# Variants of an antibody Fv against L-dopachrome isomerase

The target was a bacterial L-dopachrome isomerase: MPFIKVQTNQKVKKEEELLKKLSAEMAEQLGKPESYIMTALEAELKMTFGGSTEKTAFIEVKSIGLKQSMTEELSQFICEFMEKELEIEQDRIYIEFADAPGAMWGWDGGTF

The starting Fv, numbered sequentially along each chain, was: VH: EVTLKESGPALVKPTQTLTLTCTFSGFSLTTAGYIVGWIRQPPGKALEWLANIEWTGNKSYNPSLKNRLTISKDTSKNQVVLTMTNMDPVDTATYYCARNYKFFLDVWGQGTMVTVSS VL: DIQMTQSPSSLSASVGDRVTITCLASEDTDAFLAWYQQKPGKAPKLLIYANHRLQSGVPSRFSGSGSGTDYTLTISSLQPEDFATYYCQQQLLFGWTFGGGTKVEIK

In silico complex, binder last:
């Protein structure tokens, strides 16, 4: 049940295309059907990193069953994706990974 | 009413390639959230997942069989096709296609028995 | 790869008995688990999804419970139509993995 949220100070011209590309690529990286993936974007935020207003992003990756062993490879992938698509340097990207139990994940009027 | 039906040969010789077609109705594999997959069951044995394909076109394969499997779809015909190469007598099974909507296999085809023998 | 181990592989029971079937996952499936019923010569039928939620039309005598790696299907009062084979299945990581099945037979 992955949710990926991108927060950035950058303008994104084709927001839906970015989100769809992120959705498809994250499905492959997580080994889950894309039908389970939700992506969201907040662009043009007022942000700093290290006191600088240069290009930056904060990404949240939340999922049921997100194993700690997966996070290094996911970090590499996400940082490469953001650099390629938004020209954000990888050392200006933070990612928070959060695992959730099924009982804490709501869907269709219930939980898992 | 949602239905799925498997079609293909009942008998295949060892080393041949099996081609199975799943024809479905009551939904479209162009609609977000739908996945069609293939599962087999040898006589008297457990269910084994083979492959699936999503409305987006994304494909997933059982890692133990990945080199032998290809899945594709023809959304205009409401069909999903599975090919399995280098068939062996141990591949004798009933082959099912099934629909996954929102995480679980809610509708199954009746299955088609495939026997692999010389 | 997640391995799903069901126990028992078979059991005999009488109408009216309480039946419990267990499914042990090699990794935490985190309640991302379904149960299917299969009668001889028929396709499997979805019984329980998301660990504890009954599919439409499934009698309330069926229930699912568990978390982490240990999951249970319970039939509170076995009926004649419940004699079948039951499979657990997970979809958390890397495809769809089924348990080995539990055959419920008439005593």
């Amino acid at each position: 049940m992955p949710f990926i949220k991108v927060q950035t100070n950058q303008k994104v011209k084709k927001e839906e295309e970015l989100l769809k590309k992120l959705s498809a690529e994250m499905a492959e990286q997580l080994g889950k059907p894309e039908s389970y993936i939700m992506t969201a974007l907040e662009a043009e935020l007022k942000m700093t990193f290290g006191g600088s207003t240069e290009k930056t992003a904060f990404i949240e990756v939340k999922s049921i069953g997100l194993k700690q062993s997966m996070t290094e490879e996911l970090s590499q992938f996400i940082c490469e994706f953001m650099e390629k698509e938004l020209e954000i340097e990888q050392d200006r990207i933070y990612i928070e990974f959060a695992d959730a139990p099924g009982a804490m994940w709501g869907w269709d009027g219930g939980t898992f | 009413e949602v239905t799925l039906k498997e079609s293909g040969p009942a008998l295949v010789k060892p080393t041949q390639t099996l081609t199975l077609t799943c024809t479905f109705s009551g939904f479209s594999l162009t609609t977000a959230g739908y996945i069609v997959g293939w599962i087999r069951q040898p006589p008297g044995k457990a269910l084994e997942w083979l492959a699936n394909i999503e409305w987006t076109g994304n494909k997933s394969y059982n890692p133990s069989l990945k080199n032998r499997l290809t899945i594709s779809k023809d959304t205009s015909k409401n069909q999903v096709v599975l090919t399995m190469t280098n068939m062996d007598p141990v591949d004798t099974a009933t082959y099912y296609c099934a629909r996954n909507y929102k995480f679980f296999l809610d509708v199954w085809g009746q299955g088609t028995m495939v026997t692999v023998s010389s | 790869d997640i391995q799903m181990t069901q126990s028992p592989s078979s059991l005999s029971a009488s109408v009216g008995d309480r039946v419990t079937i267990t499914c042990l996952a090699s990794e935490d499936t985190d309640a991302f688990l379904a149960w299917y019923q299969q009668k001889p010569g028929k396709a499997p039928k979805l019984l329980i999804y998301a660990n504890h939620r009954l599919q439409s039309g499934v009698p309330s005598r069926f229930s699912g419970s568990g978390s982490g790696t240990d999951y249970t299907l319970t039939i509170s009062s076995l009926q004649p139509e419940d004699f079948a084979t039951y499979y657990c299945q997970q979809q958390l990581l890397f495809g769809w993995t089924f348990g080995g099945g539990t055959k419920v037979e008439i005593k």

All structures and effects on binding described here came from computer prediction, not from experiments at the bench.

1. Alanine went in place of light-chain Glu27, which grazed target Lys67, and isoleucine in place of light-chain Leu92, which rested on target Ile64. Predicted affinity hardly moved, and neither swap was kept. Ile92 traded Ile64 for faint contact with target Lys32, apparently at little cost.

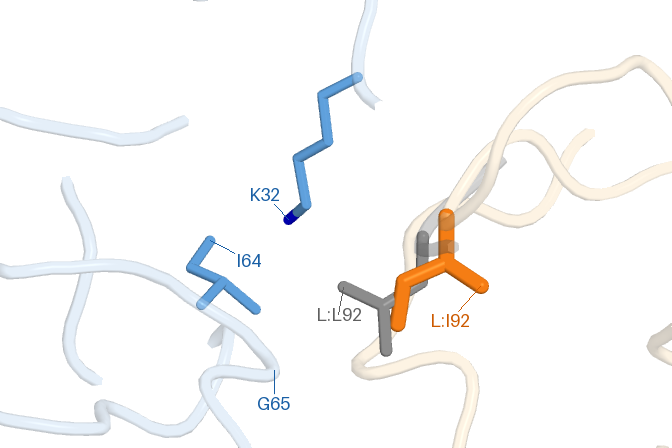
Isoleucine in place of light-chain Leu92, with the old side chain gray, the new one orange, and target Lys32 and Ile64 blue. Throughout, dashed lines are the polar contacts of just the one model drawn; the discussion ignores those that don't recur across predictions.

2. Leucine replaced heavy-chain Tyr34, which brushed target Ser35, and glycine replaced heavy-chain Glu54, which touched target Pro33 and hydrogen-bonded to Glu34 and Ser35. Affinity was expected to stay similar, so the starting design stood. Neither new residue held a steady contact, and the contacts did not explain why losing those bonds was tolerated.

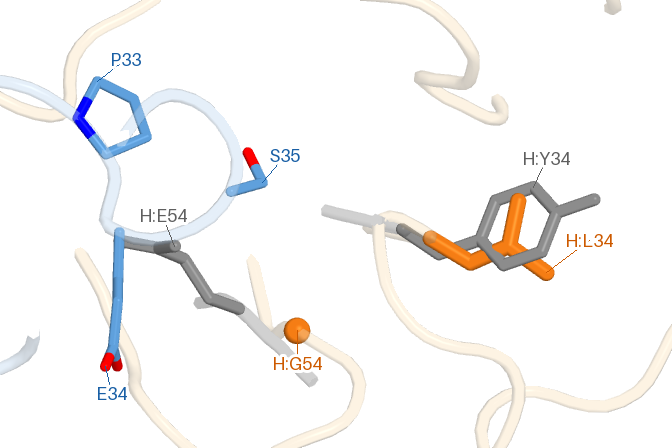
Glycine and leucine in place of heavy-chain Glu54 and Tyr34, near target Pro33, Glu34 and Ser35.

3. Threonine took the place of heavy-chain Asn58, hydrogen-bonded to target Glu34, and glycine that of light-chain Asp30, which contacted target Ile64, Pro101 and Gly102 close to Asp99. The pair was expected to enhance affinity and was kept. Thr58 both bonded to and leaned on Glu34, while light-chain Phe94 settled against target residues 31–33. Gly30 made only faint contacts, but removing the repulsion from Asp99 may have helped.

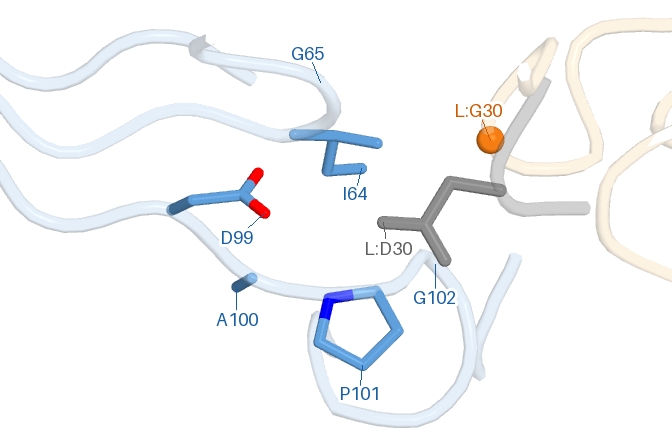
Glycine in place of light-chain Asp30, near target Ile64, Asp99 and Pro101.

4. This trial put leucine in place of light-chain Phe32, which lay against target Met1, Ile64 and Phe112, and glutamate in place of light-chain Leu92, against target Lys32 and Ile64. With predicted affinity level, the pair was dropped. Leu32 retained Met1 and Phe112, whereas Glu92 only skimmed target Gly31. New contacts elsewhere with target Tyr36 perhaps compensated.

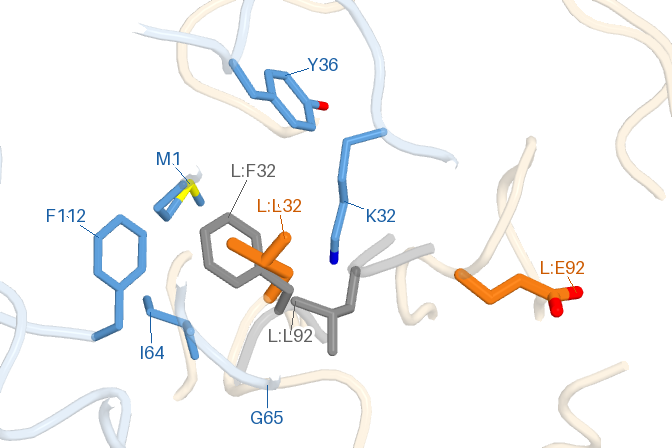
Leucine and glutamate in place of light-chain Phe32 and Leu92, near target Met1, Ile64 and Phe112.

5. Leucine alone then replaced light-chain Phe32, against target Met1, Ile64 and Phe112. No real change in affinity was expected, and the swap was set aside. Leucine reached all three residues, suggesting that this hydrophobic patch did not require an aromatic partner.

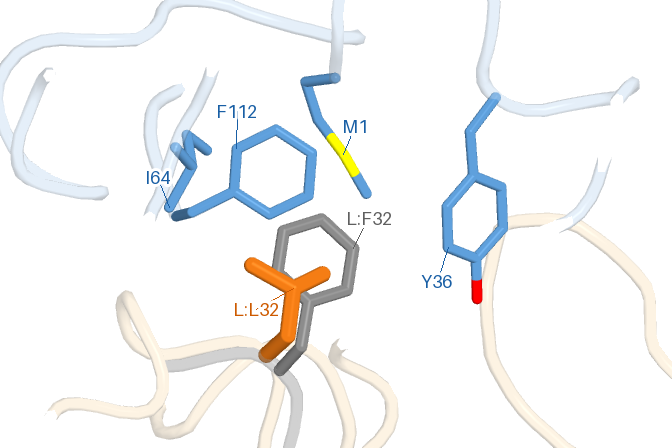
Leucine in place of light-chain Phe32, near target Met1, Ile64 and Phe112.

6. Glycine replaced light-chain Ala31 and isoleucine replaced light-chain Ala50; both alanines had just reached target Phe112. Enhanced affinity was predicted, making this the best design so far. Ile50 nestled against target Trp107 and Phe112, plausibly burying more aromatic surface, although Gly31 could also have contributed.

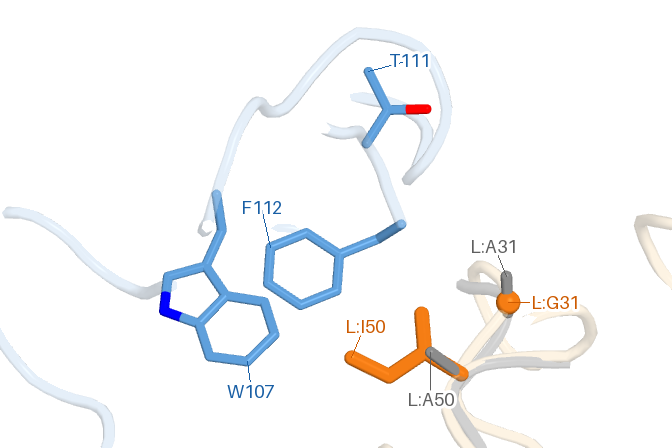
Isoleucine and glycine in place of light-chain Ala50 and Ala31, near target Trp107 and Phe112.

7. Alanine went in place of heavy-chain Gly33, which grazed target Ser35, and glycine in place of light-chain Leu92, which covered target Ile64. The swaps were expected to reduce affinity sharply and were discarded. Gly92 let go of Ile64, and light-chain Phe94 lost its backbone bond to target Gly31. Since isoleucine and glutamate had been tolerated at 92, a loosened loop or crowding by Ala33 seemed likelier causes than lost packing alone.

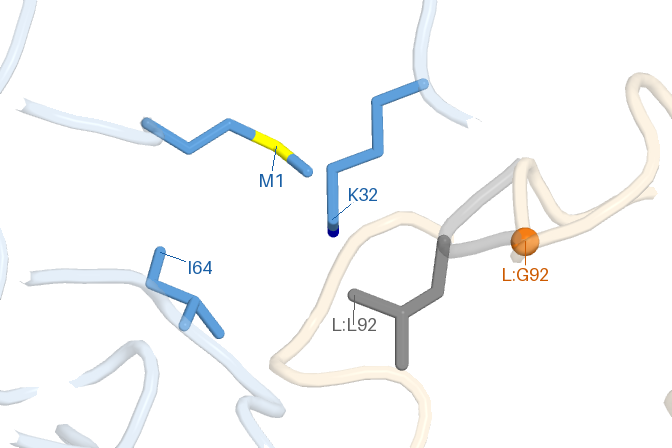
Glycine in place of light-chain Leu92, near target Lys32 and Ile64.

8. Glycine replaced heavy-chain Phe104, which had no lasting target contact, and leucine replaced light-chain Phe32, against target Met1, Ile64 and Phe112. Both were carried forward, being expected to enhance affinity. Leu32 held Met1 and Phe112, and light-chain Leu92 gained target Lys32. Leucine alone had been neutral, which pointed to an indirect effect of Gly104, itself still out of contact.

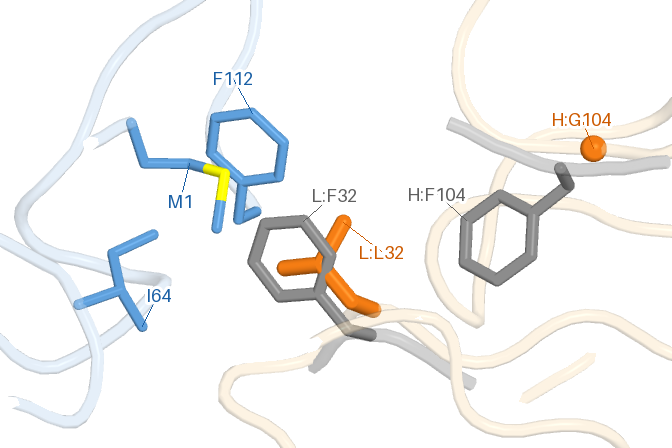
Leucine in place of light-chain Phe32 and glycine in place of heavy-chain Phe104, with target Met1, Ile64 and Phe112.

9. Lysine took the place of heavy-chain Thr58, bonded to target Glu34, and isoleucine that of light-chain His52, which brushed target Thr111 and Phe112. Expected affinity was much the same, and neither stayed. Ile52 lost contact, while Lys58 gave up the hydrogen bond for a salt bridge to target Glu28, possibly an even exchange.

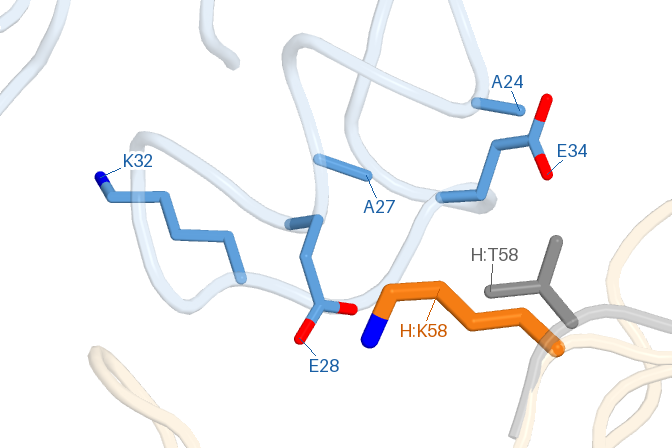
Lysine in place of heavy-chain Thr58, near target Glu28 and Glu34.

10. Tyrosine replaced heavy-chain Thr56, also bonded to target Glu34, and glycine replaced light-chain His52, beside target Thr111 and Phe112. The prediction was reduced affinity, so both were dropped. Tyr56 turned to target Lys20, and Gly52 made no stable contact. A short hydroxyl side chain probably suited Glu34 better, though the swaps were not separated.

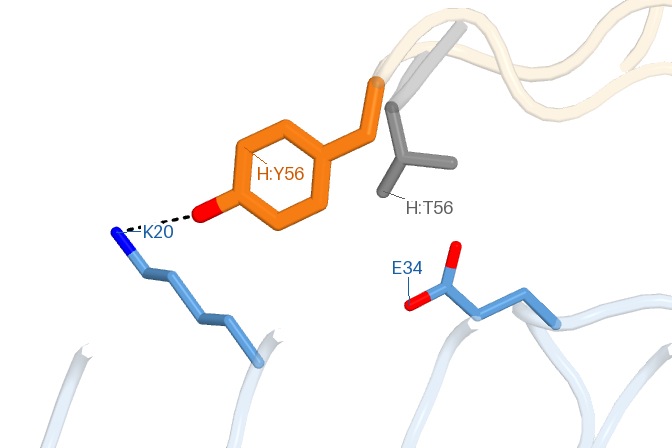
Tyrosine in place of heavy-chain Thr56, near target Lys20 and Glu34.

11. Tryptophan went in place of light-chain Ile50, against target Trp107 and Phe112, and serine in place of light-chain Phe94, along target Gly31, Lys32 and Pro33. A large reduction in affinity was expected, and neither was kept. Trp50 touched more of the target but may have displaced light-chain Arg53, which lost Trp107. Ser94 hydrogen-bonded to Gly31 yet kept close packing only with Pro33.

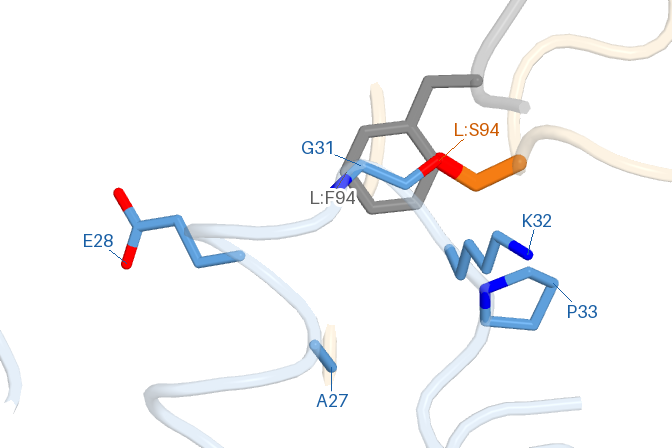
Serine in place of light-chain Phe94, near target Gly31, Lys32 and Pro33.

12. Alanine replaced light-chain Ile50, on target Trp107 and Phe112, and leucine replaced light-chain Phe94, on target residues 31–33. This combination was expected to enhance affinity and became the best design so far. Leu94 preserved phenylalanine's contacts, and Ala50 retained Phe112. Light-chain Tyr49 now met Trp107 and light-chain Asn51 bonded to the Phe112 backbone, so the smaller residues may have let their neighbours approach.

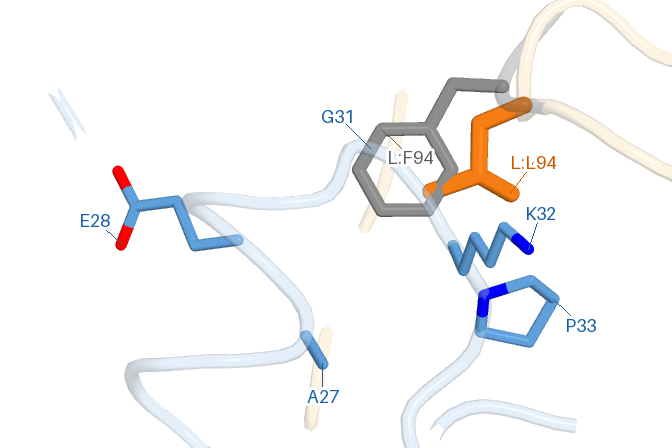
Leucine in place of light-chain Phe94, near target Gly31, Lys32 and Pro33.

13. Isoleucine took the place of light-chain Leu93, which leaned on target Lys32. Predicted affinity held steady, and leucine remained. Ile93 only grazed target Gly31 and Lys32, suggesting that close packing here mattered little.

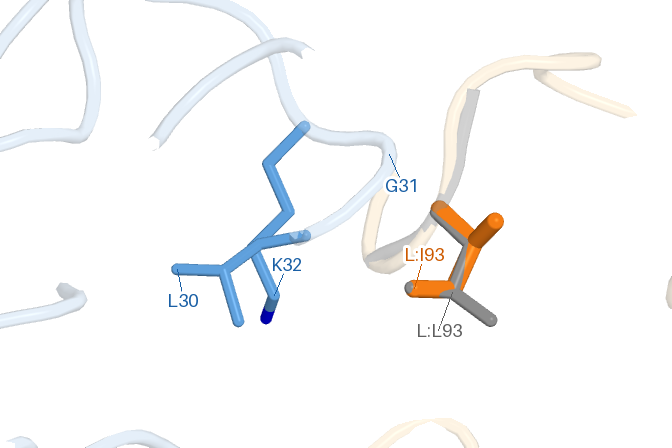
Isoleucine in place of light-chain Leu93, near target Gly31 and Lys32.

14. Methionine replaced heavy-chain Lys102, against target Trp107, and valine replaced light-chain Gln91, whose backbone bonded to target Tyr36. The swaps were expected to leave affinity about unchanged and were not adopted. Both contacts survived, presumably because methionine mimicked lysine's hydrocarbon stem and the backbone bond did not need glutamine.

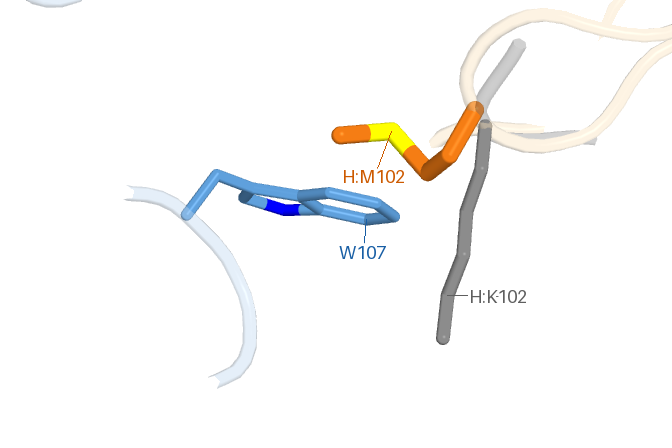
Methionine in place of heavy-chain Lys102, near target Trp107.

15. Histidine went in place of light-chain Gln91, bonded to target Tyr36, and isoleucine in place of light-chain Leu94, along target residues 31–33. Expected to reduce affinity, the pair was rejected. The old contacts persisted and His91 added a bond to Tyr36, leaving the decline unexplained.

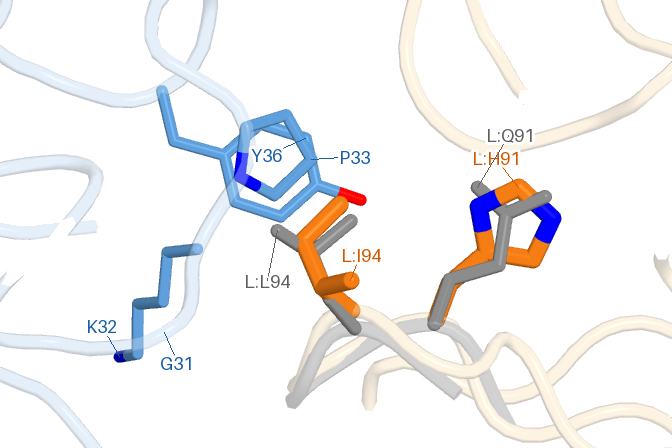
Isoleucine and histidine in place of light-chain Leu94 and Gln91, near target Gly31, Pro33 and Tyr36.

16. Proline replaced light-chain Gly95, which had no consistent target contact. The swap was expected to enhance affinity and was retained. Pro95 also stayed clear of the target, but light-chain Gln91 gained a hydrogen bond to target Tyr36, and the light-chain Leu92 backbone one to target Lys32. Proline probably stiffened the loop in a suitable shape.

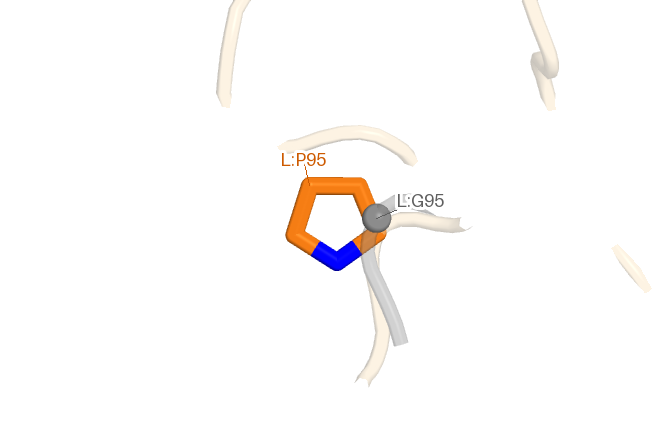
Proline in place of light-chain Gly95, with no target residue near enough to show.

17. Histidine took the place of heavy-chain Gly33, which skimmed target Ser35, and tyrosine that of heavy-chain Glu54, which touched target Pro33 and bonded to Glu34 and Ser35. Predicted affinity fell steeply, and both were discarded. His33 made no steady contact, Tyr54 kept only Pro33, and heavy-chain Thr56 and Thr58 stopped pressing against Glu34. Because glycine had been tolerated at 54, added bulk at either position was a likelier cause than the lost bonds.

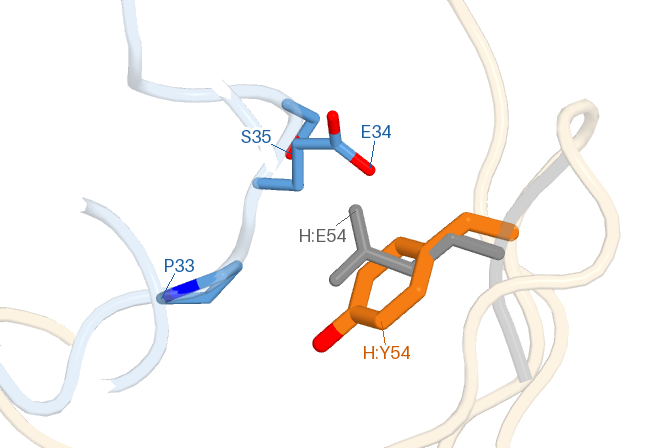
Tyrosine in place of heavy-chain Glu54, near target Pro33, Glu34 and Ser35.

18. Phenylalanine replaced heavy-chain Lys102 and glutamine replaced light-chain Arg53; both old residues lay on target Trp107 and formed salt bridges with Asp108. Little difference in affinity was expected, and neither swap was kept. Both bridges vanished, but Phe102 met target Ser35 and Trp107, and light-chain His52 met target Phe112, perhaps offsetting the loss.

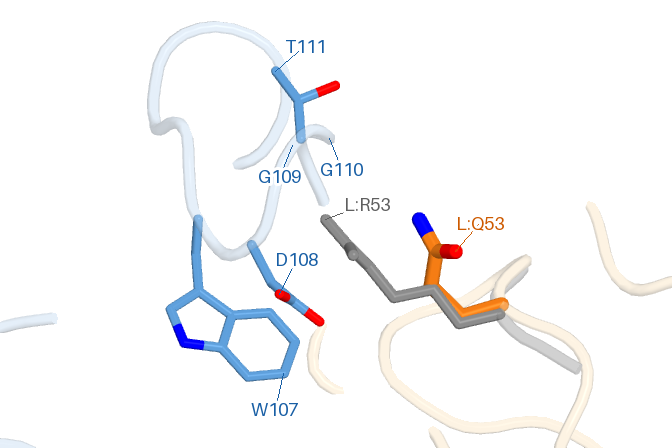
Glutamine in place of light-chain Arg53, near target Trp107, Asp108 and Thr111.

The best design overall came from trial 16 and was expected to have greatly enhanced affinity over the start. It carried heavy-chain Thr58 and Gly104 with light-chain Gly30, Gly31, Leu32, Leu94 and Pro95.

Its sequence was: VH: EVTLKESGPALVKPTQTLTLTCTFSGFSLTTAGYIVGWIRQPPGKALEWLANIEWTGTKSYNPSLKNRLTISKDTSKNQVVLTMTNMDPVDTATYYCARNYKFGLDVWGQGTMVTVSS VL: DIQMTQSPSSLSASVGDRVTITCLASEDTGGLLAWYQQKPGKAPKLLIYANHRLQSGVPSRFSGSGSGTDYTLTISSLQPEDFATYYCQQQLLLPWTFGGGTKVEIK

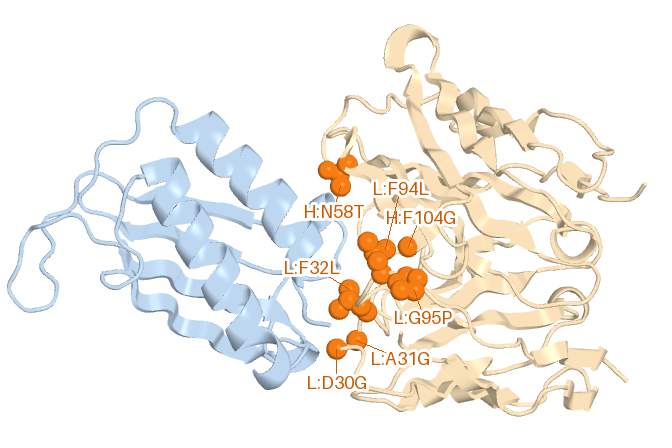
The final complex, with the target pale blue, the binder pale orange, and side chains differing from the start as orange spheres.

The predictions favored hydrophobic cover for target Met1, Ile64, Trp107 and Phe112, supplied by aromatic heavy-chain Phe103 and light-chain Tyr49, and by aliphatic light-chain Leu32, Ala50 and Leu92. Along target residues 31–33, they favored light-chain Leu94 followed by a rigid proline. Around target Glu34 and Ser35, they favored hydrogen-bonding threonines at heavy-chain 56 and 58, with glutamate or glycine at 54. The salt bridges to target Asp108 appeared replaceable.

Less certainly, since these swaps came in pairs, the predictions favored avoiding an acid at light-chain 30 near target Asp99, enlargement of heavy-chain Gly33, and tyrosine at heavy-chain 54 or 56. In the light chain, they also weighed against glycine at 92, tryptophan at 50 together with serine at 94, and histidine at 91 together with isoleucine at 94.